The surface this binder covers is mostly greasy, with charge around it. Exposed aromatic and aliphatic side chains from strands and loops form its centre, a helix lines one side, and lysine, arginine and glutamate supply charge. It belongs to a bacterial DUF6883 domain-containing protein, and the binder is a nanobody, a single antibody domain with three variable loops (CDR1 to CDR3).

Target sequence: MNRLPNAYLAVVDESKVNAYLLSESHPAGRAKAAFFRRHGFRVAAWEVLRDALIVHGRTADVVSTIETPFGTKYILEGTLAAPDGRSPRLRTVWFVTTGETSLRLVTAYPAVGGEK

Starting nanobody sequence: QVQLQESGGGLVQAGGSLRLSCAASGYSISDYPMGWYRQAPGKEREFVAAISRRVNTNYADSVKGRFTISRDNAKNTVYLQMNSLKPEDTAVYYCAALTLQYGEKLYWGQGTQVTVSS

Residues are numbered sequentially along each chain shown. Everything below, structures and outcomes alike, is computed from predicted models of the interface, not measured; whether any of these designs really binds is unknown.

In the starting model, the binder's Pro33, Tyr37, Ala50, Leu98 and Leu106 gather around the target's Phe70. CDR3 also reaches the target's helix through Tyr102 and pairs Glu104 with the target's Lys73. CDR2 lies near the target's Glu100. This is the first working design.

## Mutant 1: p.Gln101Arg

Gln101 sits in CDR3, where its backbone hydrogen-bonds to the target's Lys16. The mutation puts a longer, positively charged side chain there. The predicted effect is neutral, and the working design stays as it was. Arg101 keeps the backbone hydrogen bond, which probably explains the small change, since that bond does not depend on the side chain.

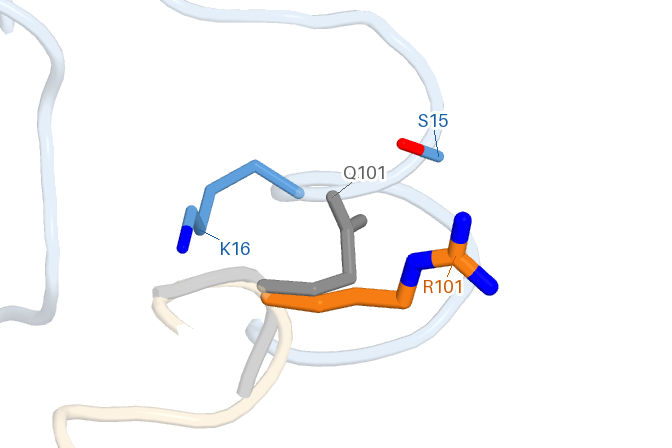
Close-up of p.Gln101Arg, with the old side chain in gray, the new one in orange and the target's Ser15 and Lys16 in blue. Each close-up shows one of several predicted models, with close polar atoms joined by dashes; the text counts only contacts that most of the models share.

## Mutant 2: p.Ser52Arg

Ser52, in CDR2, hydrogen-bonds to the target's Glu100. Arginine could in principle pair with that negative charge, but it is far larger than serine. The mutant is predicted to bind much more weakly and is set aside. The model no longer places the binder reliably, so there are no new contacts to read. Size is the likelier problem, as the charges should attract.

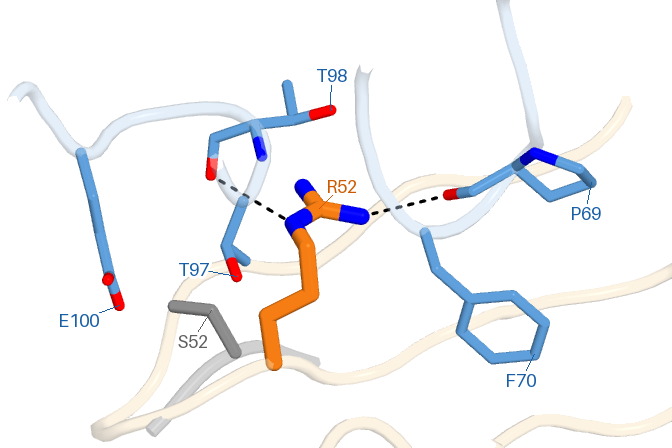
Close-up of p.Ser52Arg, with the target's Pro69, Phe70, Thr97, Thr98 and Glu100.

## Mutant 3: p.Tyr102Thr

In CDR3, Tyr102 lies against the target's Ala19, Tyr20 and His26. Threonine keeps a hydroxyl group but loses the aromatic ring. The calculation strongly disfavors this mutation, and the working design is unchanged. No dependable binding pose remains. The likely reason is lost contact area, because threonine is too small to cover the same three residues.

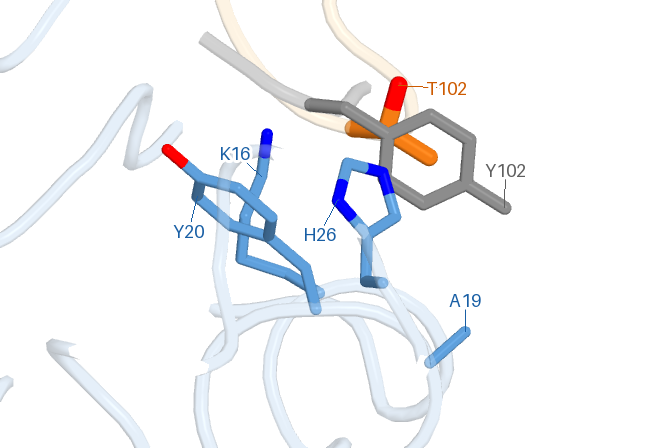
Close-up of p.Tyr102Thr, with the target's Lys16, Ala19, Tyr20 and His26.

## Mutant 4: p.Leu100Pro

Leu100 does two jobs in CDR3: its backbone hydrogen-bonds to the target's Lys16, and its side chain rests on Phe95 and Val106. Proline is also nonpolar, but smaller and more rigid. The mutation is predicted to weaken binding greatly, and it is not kept. The complex loses its well-defined placement, perhaps because the stiff proline cannot do both jobs.

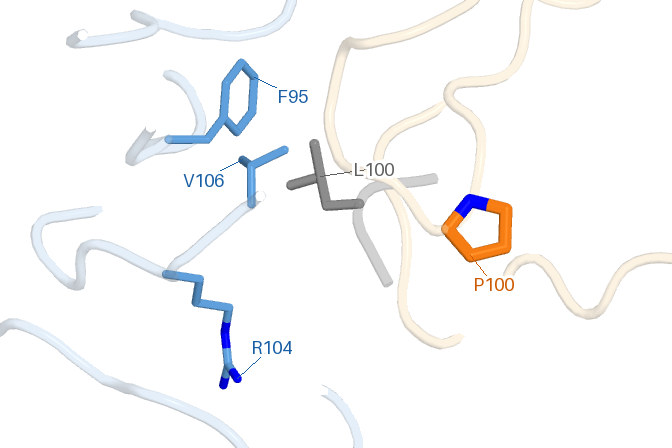
Close-up of p.Leu100Pro, with the target's Phe95, Arg104 and Val106.

## Mutant 5: p.Leu98Met

Leu98, another CDR3 residue, fills space against the target's Phe70 and Phe95. Methionine is hydrophobic too, and of similar size, though its side chain is unbranched. Even so, the mutant is expected to be a far weaker binder, and the working design stands. The predicted pose becomes unreliable, and the contacts do not explain why so mild a mutation costs so much.

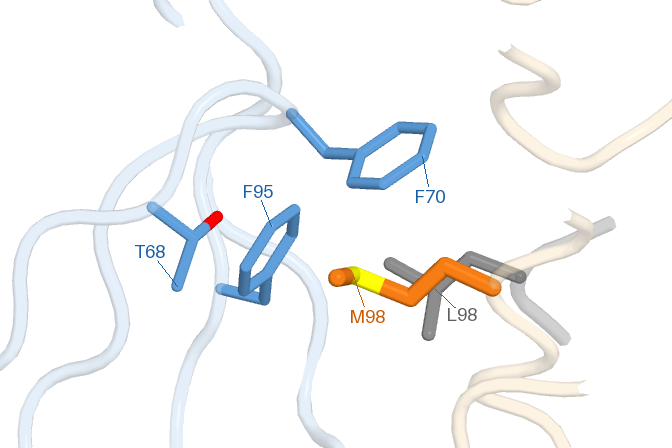
Close-up of p.Leu98Met, with the target's Thr68, Phe70 and Phe95.

## Mutant 6: p.Arg54Tyr

Arg54 is a CDR2 residue that lies against the target's Glu100. Tyrosine replaces its positive charge with an aromatic ring. The calculation neither favors nor disfavors the mutation, so Arg54 stays. Tyr54 rests on the same glutamate, which suggests that a charge is not essential here.

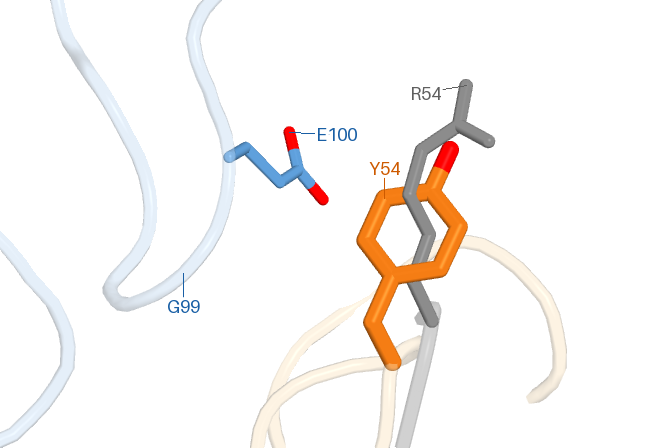
Close-up of p.Arg54Tyr, with the target's Gly99 and Glu100.

## Mutant 7: p.Gly103Leu

Gly103 has no side chain. It meets the target backbone to backbone, through a hydrogen bond with Val106. Leucine adds a bulky hydrophobic group at this CDR3 position. The predicted effect is strongly negative, and the glycine is retained. The model finds no trustworthy pose, probably because there is little room for a side chain where the two backbones meet.

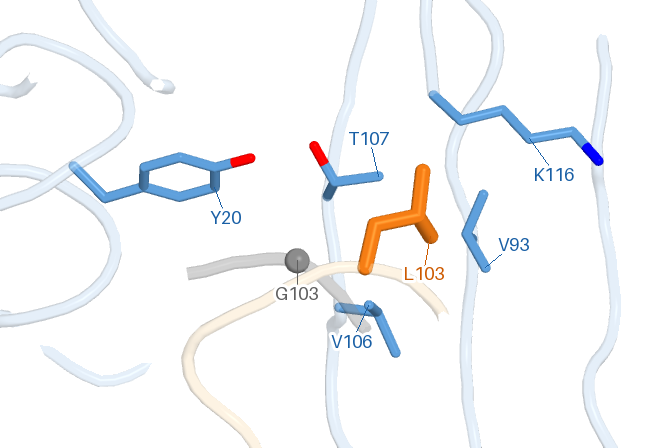
Close-up of p.Gly103Leu, laid onto the earlier design's pose, with the target's Tyr20, Val93, Val106, Thr107 and Lys116.

## Mutant 8: p.Arg53Thr

Arg53, in CDR2, sits close to the target's Arg104, so two positive charges face each other. Threonine is smaller, polar and uncharged. This mutant is predicted to bind more tightly and becomes the working design. Thr53 hydrogen-bonds to the target's Glu100 through both its backbone and its side chain, while neighboring Arg54 lets go of that glutamate. Relief from the like charges, together with the new bonds, plausibly accounts for the gain.

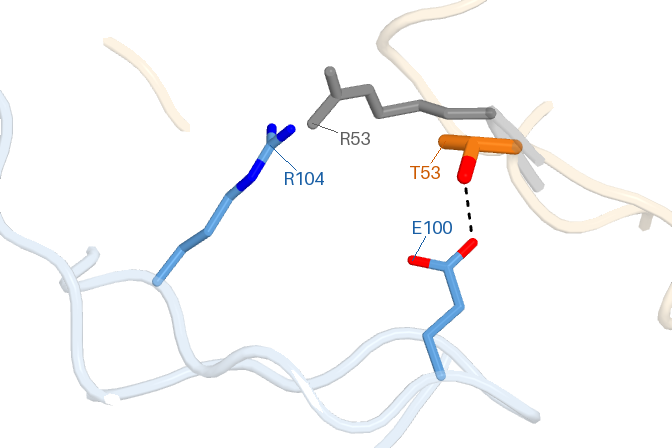
Close-up of p.Arg53Thr, with the target's Glu100 and Arg104.

## Mutant 9: p.Leu106Met

Leu106, near the end of CDR3, lies against the target's Phe70. Methionine offers a more flexible hydrophobic side chain. The calculation favors the mutation, which joins Thr53 in the working design. Met106 still covers Phe70, and the backbone hydrogen bond between Gly103 and the target's Val106, present in the starting model, appears here as a gain. Methionine may simply suit the aromatic ring better, though the contacts cannot settle it.

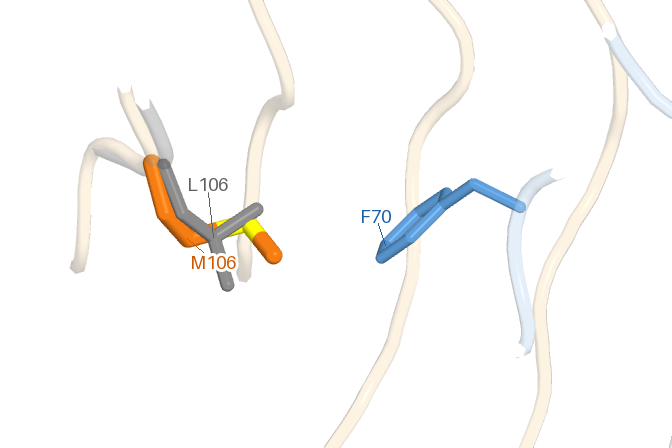
Close-up of p.Leu106Met, with the target's Phe70.

## Mutant 10: p.Tyr32Leu

Tyr32 belongs to CDR1 and has no steady contact with the target. Leucine removes its ring and hydroxyl group. The mutation is predicted to strengthen binding, and the working design now carries Leu32, Thr53 and Met106. Leu32 makes no steady contact either, and neighboring Pro33 even loses its hold on the target's Thr97. The contacts therefore leave this improvement unexplained.

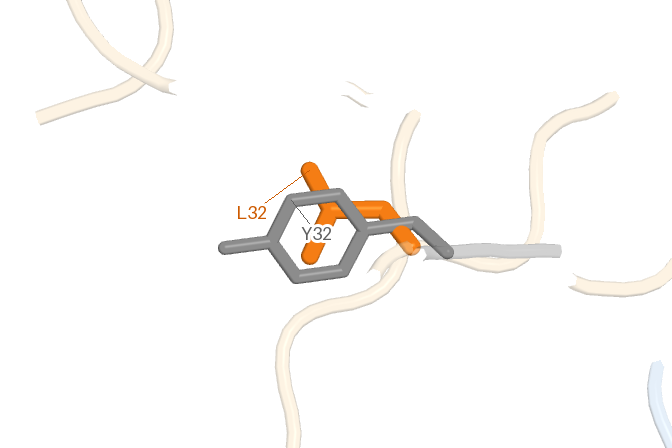
Close-up of p.Tyr32Leu, where no target residue is near enough to be drawn.

## Mutant 11: p.Gln101Trp

In the current model, Gln101 does more than it did at the start. Its side chain hydrogen-bonds to the target's Asp13 and Ser15, while its backbone still bonds to Lys16. Tryptophan brings a large aromatic group. The mutant is expected to be a much weaker binder, and Gln101 stays. Only the backbone bond survives, and Ser52 also loses its hydrogen bond to Glu100. Tryptophan is probably too large and too nonpolar to replace glutamine here.

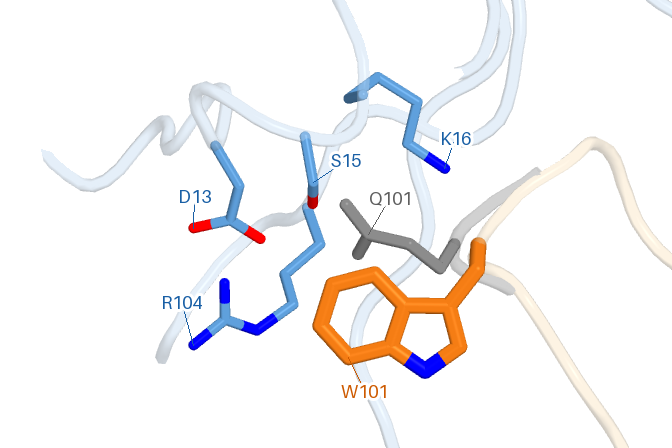
Close-up of p.Gln101Trp, with the target's Asp13, Ser15, Lys16 and Arg104.

## Mutant 12: p.Gln101Asp

The same glutamine, with the same bonds to Asp13, Ser15 and Lys16, now gives way to aspartate, which is polar but shorter and negatively charged. The mutation is predicted to weaken binding plainly, and the working design is kept. Again the side-chain bonds vanish, the backbone bond remains, and Ser52 releases Glu100. Repulsion from the target's Asp13, also negative, is a likely contributor.

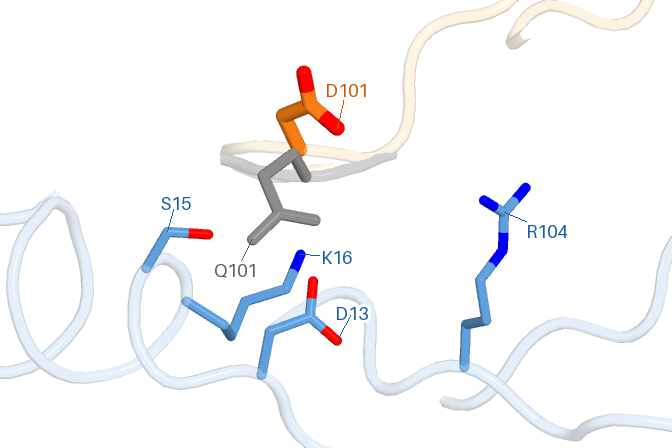
Close-up of p.Gln101Asp, with the target's Asp13, Ser15, Lys16 and Arg104.

## Mutant 13: p.Met34Gly

Met34, in CDR1, only grazes the target's Phe70. Glycine deletes its whole side chain. The calculation disfavors the mutation heavily, and Met34 remains. The faint contact with Phe70 is still listed, and Pro33 regains Thr97, so target contacts do not account for the loss. The missing hydrophobic bulk may matter more within the nanobody itself.

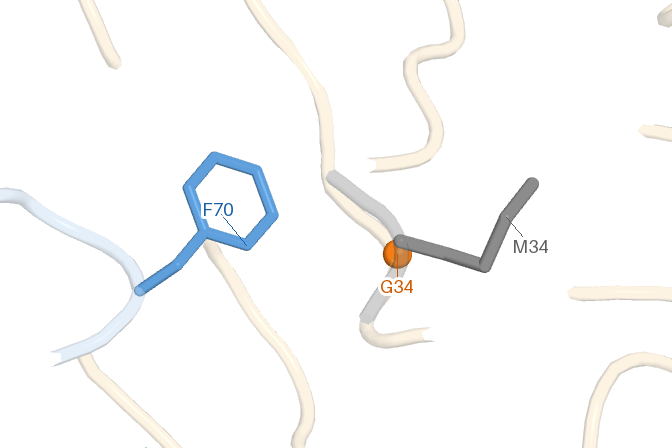
Close-up of p.Met34Gly, with the target's Phe70.

## Mutant 14: p.Gln101Leu

Leucine takes the place of Gln101 and its bonds to Asp13, Ser15 and Lys16. It is closer to glutamine in size than tryptophan is, but nonpolar. The predicted effect is strongly negative, so the glutamine stays. Leu101 keeps only the backbone bond to Lys16, and Ser52 loses Glu100 once more. A side chain that cannot hydrogen-bond is a likely handicap beside Asp13 and Ser15.

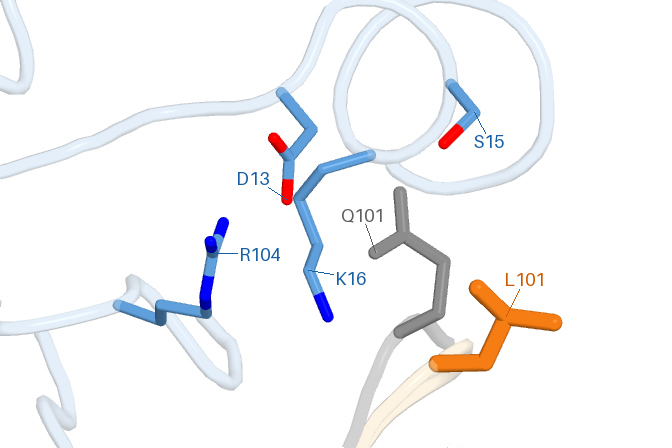
Close-up of p.Gln101Leu, with the target's Asp13, Ser15, Lys16 and Arg104.

## Mutant 15: p.Gln101Phe

Here phenylalanine, aromatic and nonpolar, replaces Gln101, which still bonds to Asp13, Ser15 and Lys16. This mutant too is predicted to bind far more weakly, and the working design holds. The contacts change as they do with leucine: the backbone bond persists, while the side-chain bonds and Ser52's bond to Glu100 are gone. The ring probably offers nothing to replace the lost polar contacts.

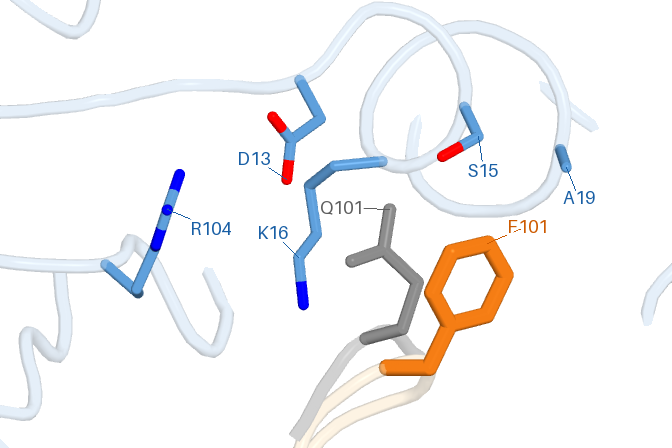
Close-up of p.Gln101Phe, with the target's Asp13, Ser15, Lys16, Ala19 and Arg104.

## Mutant 16: p.Thr53Arg

This mutation returns arginine to position 53, where Thr53 hydrogen-bonds to the target's Glu100, but now alongside Leu32 and Met106. The predicted effect is close to nil, and Thr53 is kept. Arg53 forms a salt bridge with Glu100 in this model. That attraction may offset the lost hydrogen bond, so threonine's advantage seems to depend on the surrounding design.

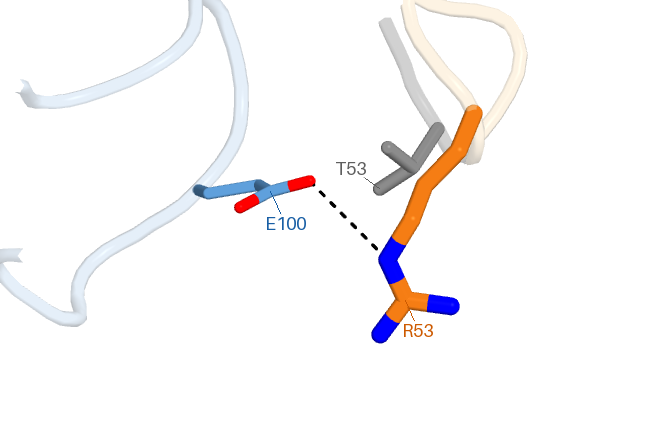
Close-up of p.Thr53Arg, with the target's Glu100.

## The resulting design

The best design overall carries p.Arg53Thr, p.Leu106Met and p.Tyr32Leu, and is predicted to bind far more tightly than the starting nanobody.

Final nanobody sequence: QVQLQESGGGLVQAGGSLRLSCAASGYSISDLPMGWYRQAPGKEREFVAAISTRVNTNYADSVKGRFTISRDNAKNTVYLQMNSLKPEDTAVYYCAALTLQYGEKMYWGQGTQVTVSS

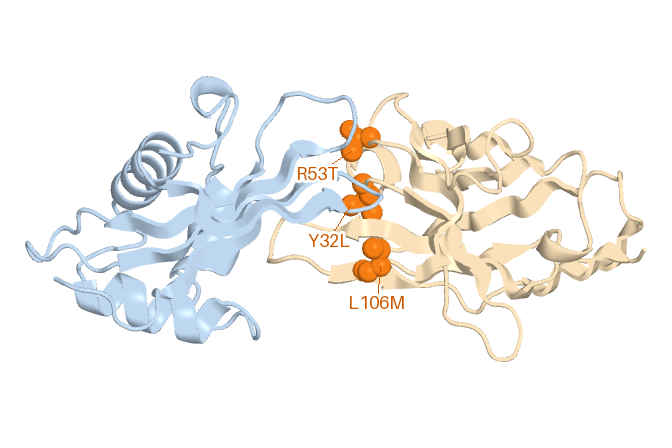
The whole final complex, target in pale blue and binder in pale orange, with the side chains that differ from the start as orange spheres.

## What this target wants from a binder

The predictions favor a hydrophobic core around the target's Phe70, Phe95 and Val106. Leu98 and Leu100 serve it best among the residues tried, and even methionine fails at 98. At 106, methionine is preferred to leucine, so similar side chains are not interchangeable from one position to the next. Beside the helix, position 102 calls for a broad aromatic residue; threonine is too small. Position 103 is best left as glycine.

Around the target's Glu100, a small polar residue suits position 52, and arginine there is to be avoided. Position 53 accepts threonine or arginine in the final setting, though threonine is better in the original one. Position 54 tolerates arginine or tyrosine.

At 101, glutamine is the safest choice near Asp13 and Ser15. Large or nonpolar side chains and a negative charge all do worse, while arginine is neutral, though tried only in the starting design. Away from direct contact, the predictions favor leucine at 32 and methionine rather than glycine at 34, for reasons the contacts do not reveal.